Side chains at the interface of a minibinder and a head to tail adaptor

The binder covers a mostly helical surface of the head to tail adaptor, where aromatic and aliphatic side chains lie among charged and polar ones. All structures and binding effects here are computed predictions, and none has been measured.

Target: MTETERIRAALRISHTDADEEITQTIAAAKADMEAVGIRQQPEMDPLVMFCVELFCKSAFDFGGDKDWYQKRYRMLRDNMATMQKYQEGGVSGV

Starting binder: SLLKEIMKMMANLIKKTFDIALDGNDDEESLEKLLSKIEKYLEKAFPDDPEEFEEFKEEIEEAIKNRDYDKLIEDLLKVYKEVFN

Predicted complex (target, then binder):
């Protein structure tokens, strides 16, 4: 299962018409996480994927709760930045 | 590996906690089931350290009692950091 497929399922979308937007939103979430010091992980990390899910649910206003998801995304992101695993992960290619 | 297993357990608990917080469906039975799962996470993190187990369990029980789900998430992450940071 790809990251886009996992996020599409989390958004409860049954078709692929939004997949390009989902893919771009995943990339935006990861870029924002890198900006606060969360290093790229070499595998599908479960906490990274959940953080991405919160970002995407905010971006798509899932259930009308965009502000709730944005606040929790930022809380989880900021806590992850304090975890040694995410300070020493993969090498940023940018 | 132990790290991957603990990461999966922690991520699942964080997800369940956010689901409860968003839905507002936090009756005592639901929270006791969540605490039971958190105790399994603590057992995995501190198999030979009953003092750390009990300190975290007490802090987590207080967060649940107060319905402080943001603190609960922070406590779950703090367990990970205690083991691996």
């Amino acid at each position: 299962m790809t990251e886009t497929e996992r996020i599409r399922a989390a958004l409860r979308i049954s078709h692929t018409d939004a997949d390009e937007e989902i893919t771009q939103t995943i990339a935006a979430a990861k870029a924002d996480m890198e900006a606060v010091g969360i290093r790229q992980q070499p595998e599908m990390d479960p906490l990274v994927m959940f953080c991405v899910e919160l970002f995407c649910k905010s971006a798509f206003d899932f259930g009308g709760d965009k502000d709730w998801y944005q606040k929790r995304y930022r809380m989880l992101r900021d806590n992850m930045a304090t975890m040694q695993k995410y300070q020493e992960g993969g090498v940023s290619g940018v | 590996s132990l790290l991957k297993e603990i990461m999966k357990m922690m991520a699942n608990l964080i997800k369940k906690t956010f689901d409860i917080a968003l839905d507002g469906n936090d009756d005592e039975e639901s929270l006791e089931k969540l605490l039971s799962k958190i105790e399994k996470y603590l057992e995995k993190a501190f198999p030979d350290d009953p003092e750390e187990f009990e300190e975290f369990k007490e802090e987590i029980e207080e967060a649940i009692k107060n319905r402080d789900y943001d603190k609960l998430i922070e406590d779950l992450l703090k367990v990970y950091k205690e083991v691996f940071n």

The 85-residue binder meets this surface with helices 1 and 4 and its C-terminal end. Substitutions are always in the binder, and the residues they touch are the target's. Each design is built on and compared with the reference, the best design so far.

1. Glutamate 74 goes to asparagine, leucine 77 to alanine and asparagine 85 to lysine. Glu74 grazes target Asn79, Leu77 packs against Asn79 and Met83, and Asn85 hydrogen bonds to the backbone of Thr82 and Gln84. The design ranks far worse. Asn74 bonds to Asn79, but Ala77 loses Met83 and Lys85 loses both backbone bonds, which together probably outweigh that gain.

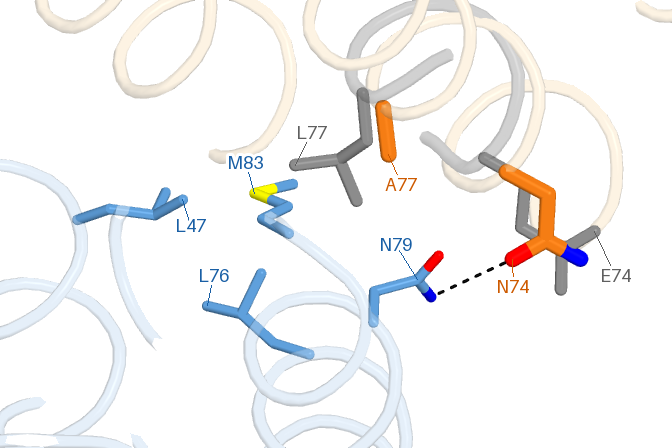
Leucine 77 to alanine and glutamate 74 to asparagine near target Asn79 and Met83, with old side chains gray, new ones orange and target residues blue. These views use one predicted model apiece and draw its polar contacts as dashes; a bond that most other predictions lack is treated as absent in the text.

2. This design changes lysine 8 to leucine, leucine 22 to glutamine, isoleucine 73 to leucine and tyrosine 80 to phenylalanine. The originals touch, respectively, Pro46 (faintly); Asp65, Trp68 and Tyr69; Met75; and Met83 and Lys85. It scores far below the reference. Gln22 hydrogen bonds to Asp65 and Tyr69 but leaves Trp68. Losing that nonpolar cover may hurt, though no substitution is isolated.

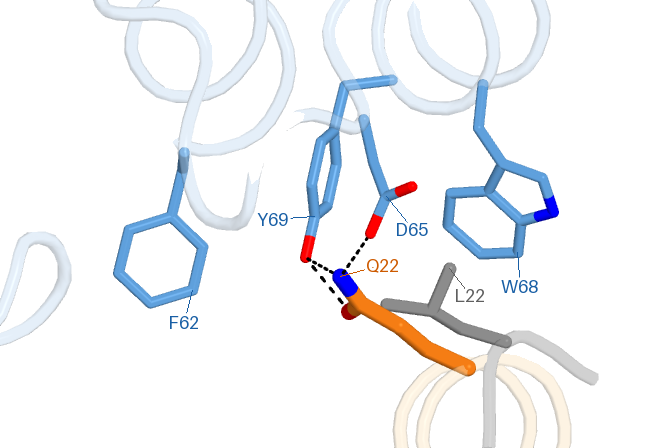
Leucine 22 to glutamine beside target Asp65, Trp68 and Tyr69.

3. Leucine 3 goes to glutamate, lysine 4 to alanine and tyrosine 80 to phenylalanine. Leu3 brushes target Lys85, Lys4 has no stable partner, and Tyr80 rests on Met83 and Lys85. Predicted affinity is higher, and all three carry forward. Phe80 keeps Met83, and binder Met7 gains Tyr86. Glu3 might complement the charge of Lys85, but it makes only marginal contact.

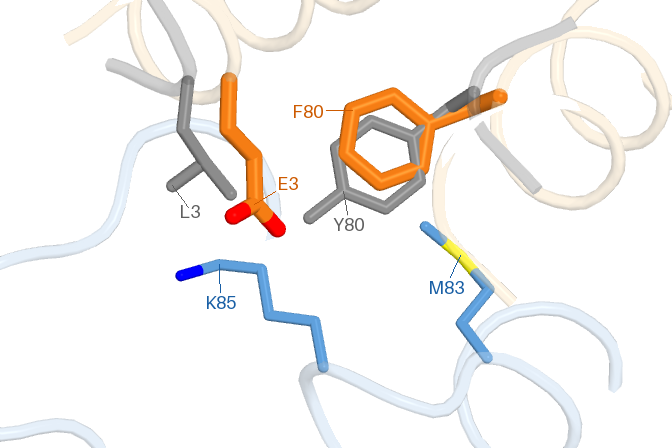
Tyrosine 80 to phenylalanine and leucine 3 to glutamate near target Met83 and Lys85.

4. The only substitution is leucine 77 to serine, in helix 4, where the leucine lies against target Leu76 and Asn79. The design ranks worse. Ser77 hydrogen bonds to Asn79 but leaves Leu76, suggesting that a small polar group cannot replace the nonpolar packing.

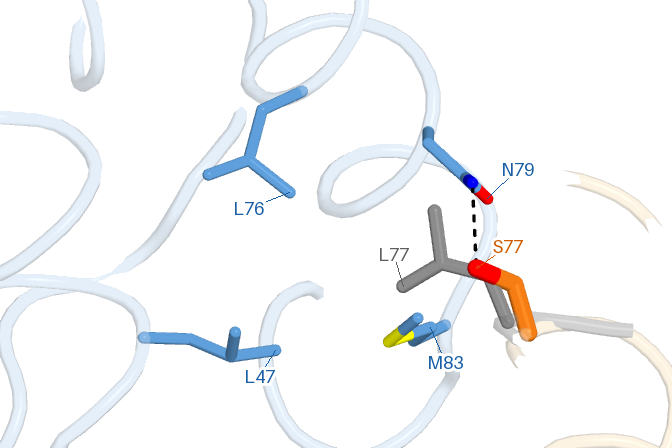
Leucine 77 to serine beside target Leu76 and Asn79.

5. Next come lysine 15 to arginine, leucine 22 to lysine, aspartate 75 to threonine and lysine 81 to isoleucine. Lys15 touches target Phe50, Leu22 covers Asp65, Trp68 and Tyr69, Asp75 has no lasting contact, and Lys81 hydrogen bonds to Thr82. Predicted affinity is lower. Arg15 and Lys22 form salt bridges with Glu53 and Asp65, while Ile81 loses the bond. Exposed ion pairs may not repay that loss or the cost of a charge beside aromatic rings.

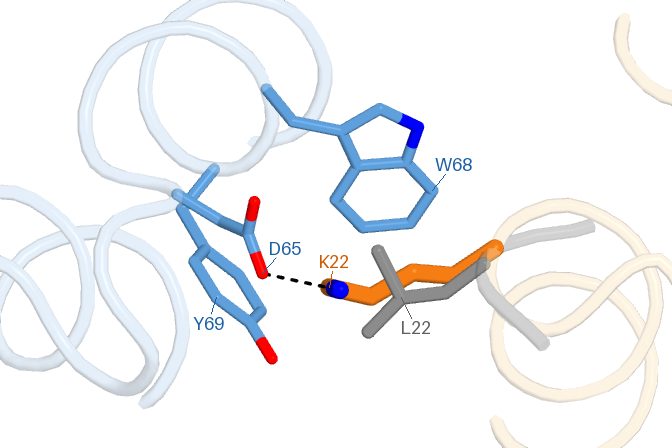
Leucine 22 to lysine with target Asp65, Trp68 and Tyr69.

6. Leucine 77 to valine shortens the side chain facing target Leu76 and Asn79. This scores below the reference. Val77 touches Met83 instead of either. Being nonpolar is apparently not enough, and leucine's reach or its greater helix preference may matter.

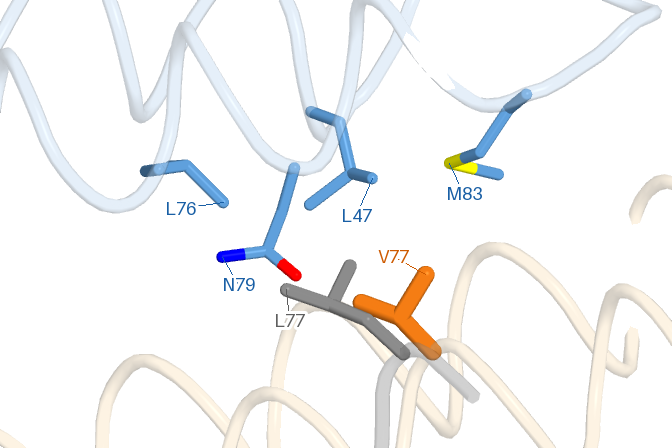
Leucine 77 to valine near target Leu76, Asn79 and Met83.

7. Phenylalanine 18 to alanine removes a helix 1 ring that contacts target Phe50, Trp68, Arg72 and Met75. The design ranks worse. Ala18 only skims Phe50 and Trp68, probably leaving this largely hydrophobic site underfilled.

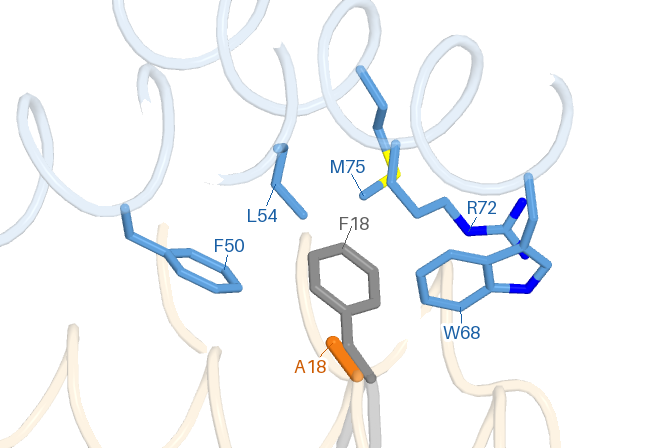
Phenylalanine 18 to alanine among target Phe50, Trp68, Arg72 and Met75.

8. The substitutions are isoleucine 14 to serine, glutamate 58 to lysine, glutamate 74 to asparagine and lysine 81 to valine. Ile14 sits on target Phe50, Glu58 has no steady partner, Glu74 brushes Met75 and Asn79, and Lys81 bonds to Thr82. Predicted affinity is much lower. Ser14 still meets Phe50, with less nonpolar surface, and both Val81 and binder Asn85 lack the earlier bonds to Thr82. Several losses plausibly add up.

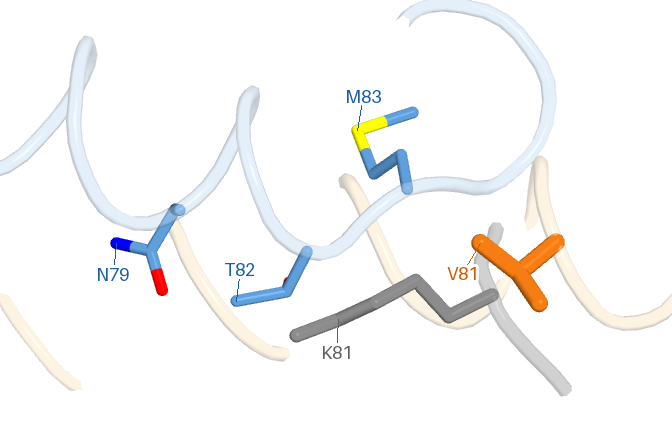
Lysine 81 to valine near target Thr82 and Met83.

9. Here phenylalanine 18 goes to tryptophan, alanine 21 to leucine and asparagine 85 to tyrosine. Phe18 occupies the site between target Phe50 and Trp68, Ala21 grazes Trp68, and Asn85 holds the backbone of Thr82 and Gln84. The design ranks far worse. Trp18 adds Leu54, Leu21 presses on Trp68, and Tyr85 bonds to the backbone of target Lys85 instead. Crowding at position 21 or the lost pair of bonds could be responsible.

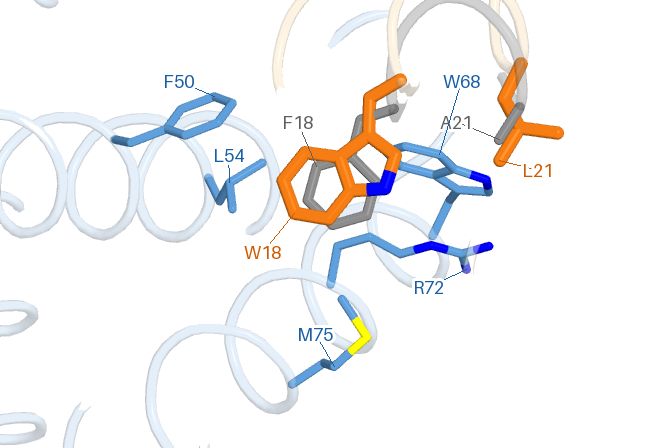
Phenylalanine 18 to tryptophan and alanine 21 to leucine with target Phe50, Leu54 and Trp68.

10. Methionine 7 to isoleucine alters a helix 1 residue touching target Leu47, Lys85 and Tyr86. It scores above the reference and is kept. Ile7 exchanges Leu47 for Pro46, while binder Ala11 now meets both. The shorter, branched side chain may let the helix settle more snugly.

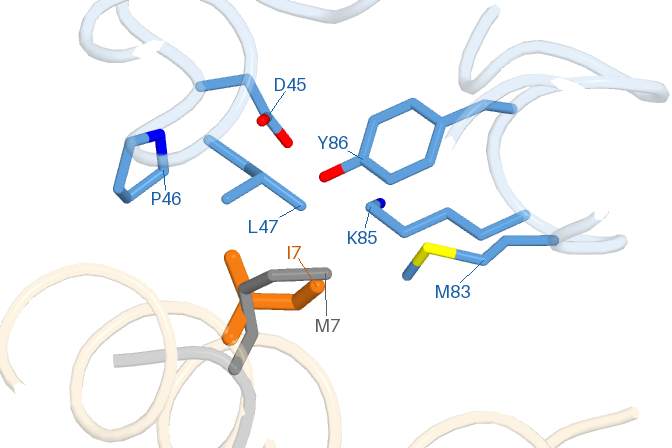
Methionine 7 to isoleucine among target Pro46, Leu47, Lys85 and Tyr86.

11. This design combines glutamate 3 to proline, lysine 15 to arginine, leucine 77 to methionine and phenylalanine 80 to asparagine. The old residues touch, respectively, target Lys85 (lightly); Phe50; Leu76, Asn79 and Met83; and Met83 and Lys85. It ranks worse. Arg15 pairs with Glu53 and Met77 trades Met83 for target Met80, but positions 3 and 80 lose Lys85, and binder Ile7 loses Pro46 and Tyr86. Looser packing at this end is a possible cause.

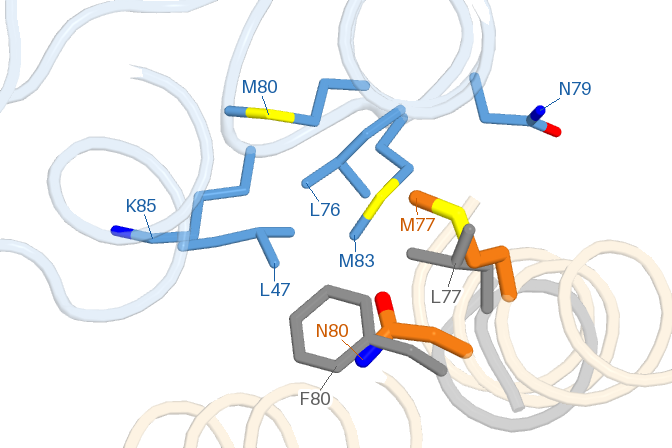
Leucine 77 to methionine and phenylalanine 80 to asparagine near target Leu76, Met80, Met83 and Lys85.

12. Alanine 21, only just touching target Trp68, goes to glutamine. The design scores far below the reference. The binder adopts a different pose, in which Gln21 has no stable partner. A larger side chain may not fit the original arrangement, consistent with the leucine in design 9.

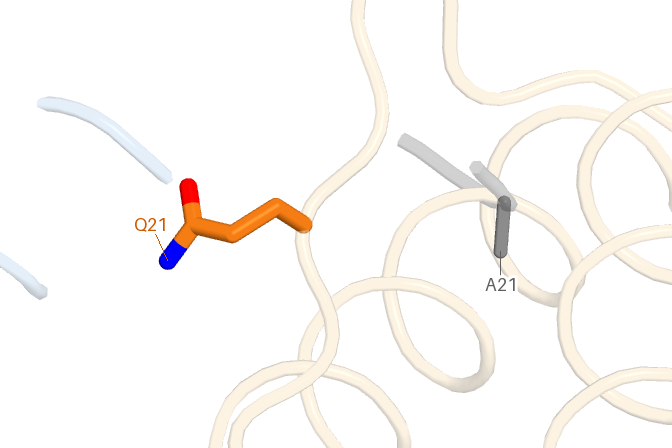
Alanine 21 to glutamine, with the old binder laid onto the new pose and no target residue close enough to draw.

13. Lysine 81 to valine is tried alone. The lysine hydrogen bonds to target Thr82 and leans on Met83. Predicted affinity is lower. Val81 retains Met83, but the bond and some packing elsewhere disappear, suggesting that lysine's long polar side chain helps in this setting.

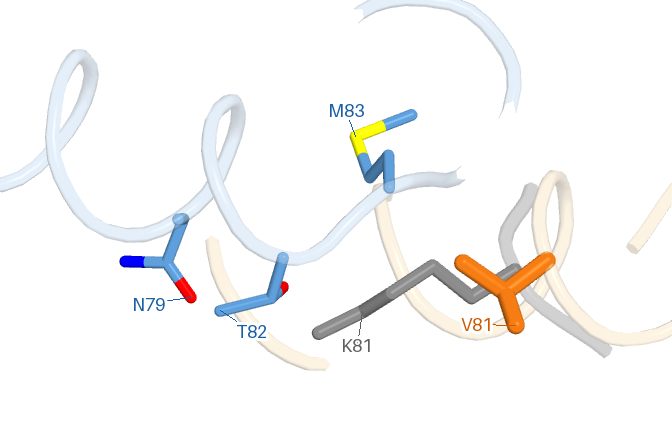
Lysine 81 to valine beside target Thr82 and Met83.

14. Alanine 21 to glutamine is joined by asparagine 66 to aspartate and glutamate 74 to asparagine. Ala21 skims target Trp68, Asn66 makes no steady contact, and Glu74 skims Met75 and Asn79. The design ranks far worse. Asn74 packs against Met75, but the pose changes again. Gln21 is the likely cause, since it does this alone.

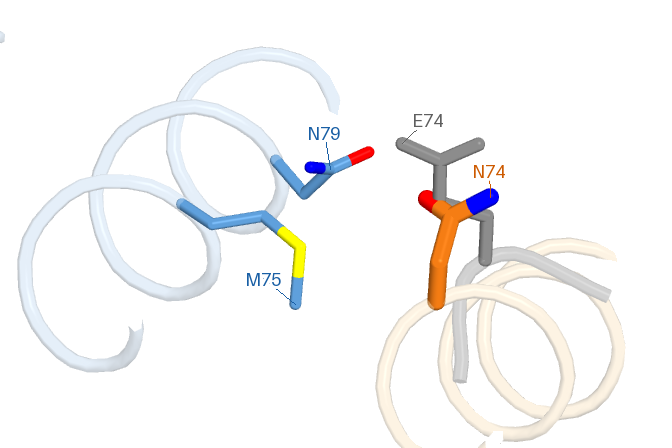
Glutamate 74 to asparagine near target Met75 and Asn79.

15. Phenylalanine 18 goes to tryptophan, glutamate 51 to lysine, isoleucine 73 to valine and lysine 81 to valine. Phe18 touches target Phe50, Leu54, Trp68, Arg72 and Met75, Glu51 has no regular partner, Ile73 meets Met75, and Lys81 bonds to Thr82. Predicted affinity is higher, and all four enter the reference. Trp18 and Val73 keep the same partners, binder Lys15 pairs with Glu53, and binder Glu74 packs against Met75. The larger ring may fill its site better, offsetting Val81's lost bond, but the credit cannot be divided.

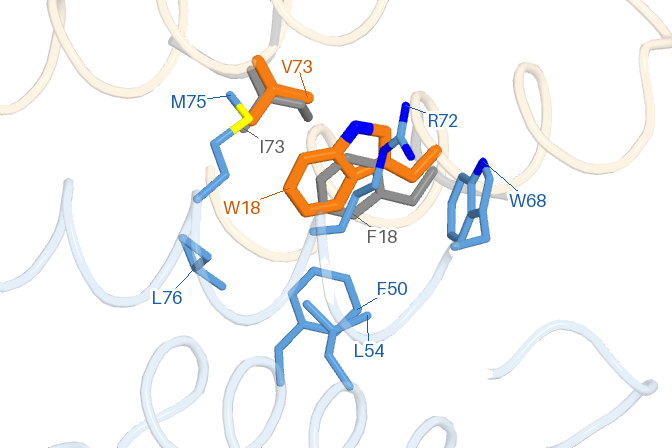
Phenylalanine 18 to tryptophan and isoleucine 73 to valine among target Phe50, Trp68, Arg72 and Met75.

16. Aspartate 70 to phenylalanine replaces a helix 4 residue that forms a salt bridge with target Arg72 and touches Met75. This scores far below the reference. The pose is too uncertain to read contacts from, though removing the arginine's charge partner and adding bulk are both plausible causes.

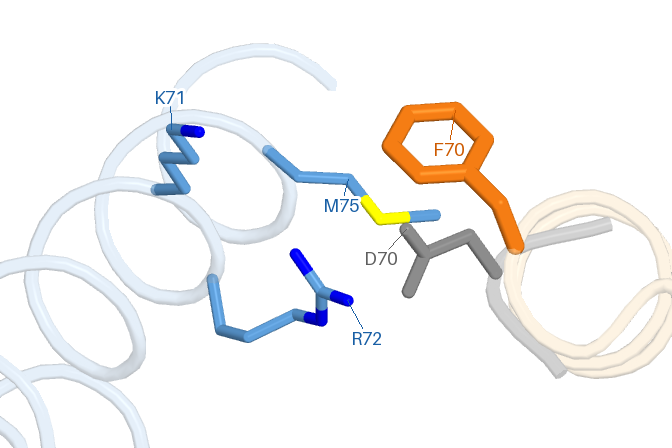
Aspartate 70 to phenylalanine near target Lys71, Arg72 and Met75.

17. The substitutions are isoleucine 7 to asparagine, isoleucine 14 to valine and tryptophan 18 to phenylalanine. Ile7 contacts target Pro46 and Lys85, Ile14 contacts Phe50, and Trp18 lies between Phe50 and Trp68. The design ranks worse. Asn7 swaps its packing for a hydrogen bond to Asp45, while Val14 and Phe18 keep their partners with smaller side chains. Reduced nonpolar burial along helix 1 is a reasonable explanation.

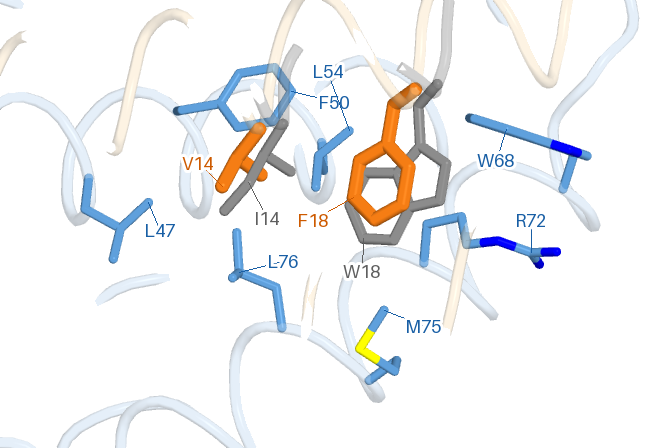
Tryptophan 18 to phenylalanine and isoleucine 14 to valine near target Phe50, Leu54 and Trp68.

Design 15 is the best overall, ranking far better than the start with a confidently predicted interface. It carries Glu3, Ala4, Ile7, Trp18, Lys51, Val73, Phe80 and Val81.

Final binder: SLEAEIIKMMANLIKKTWDIALDGNDDEESLEKLLSKIEKYLEKAFPDDPKEFEEFKEEIEEAIKNRDYDKLVEDLLKVFVEVFN

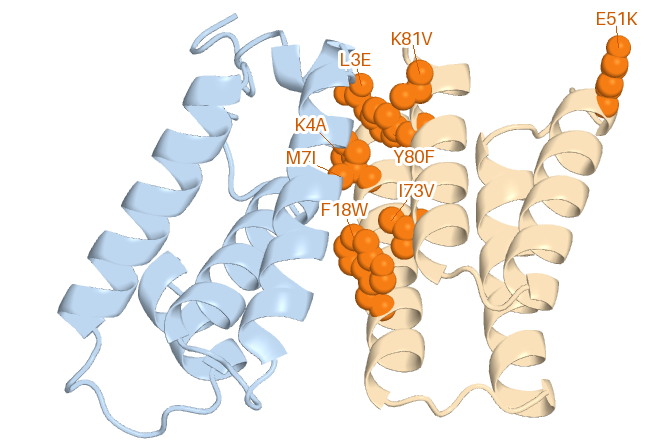
The final complex, with the target pale blue, the binder pale orange and side chains that differ from the start as orange spheres.

The predictions favor a nonpolar face on binder helix 1: isoleucine at 7 against target Pro46, a large aromatic at 18 among Phe50, Leu54, Trp68, Arg72 and Met75, and a small alanine at 21. On helix 4 they favor aspartate at 70 opposite target Arg72, and leucine at 77 against Leu76, Asn79 and Met83.

Support is weaker, coming only from combined substitutions, for binder Ile14 on Phe50, Leu22 on Trp68 and Tyr69, Phe80 on Met83, and Asn85 bonding to the backbone of Thr82 and Gln84. Valine at 81 survives in combination but ranks below lysine when tested alone.

The predictions argue against enlarging position 21, stripping the ring from 18, shortening 77 or putting a bulky uncharged group at 70. Trading nonpolar packing for a new hydrogen bond also repeatedly accompanies lower predicted affinity on this surface.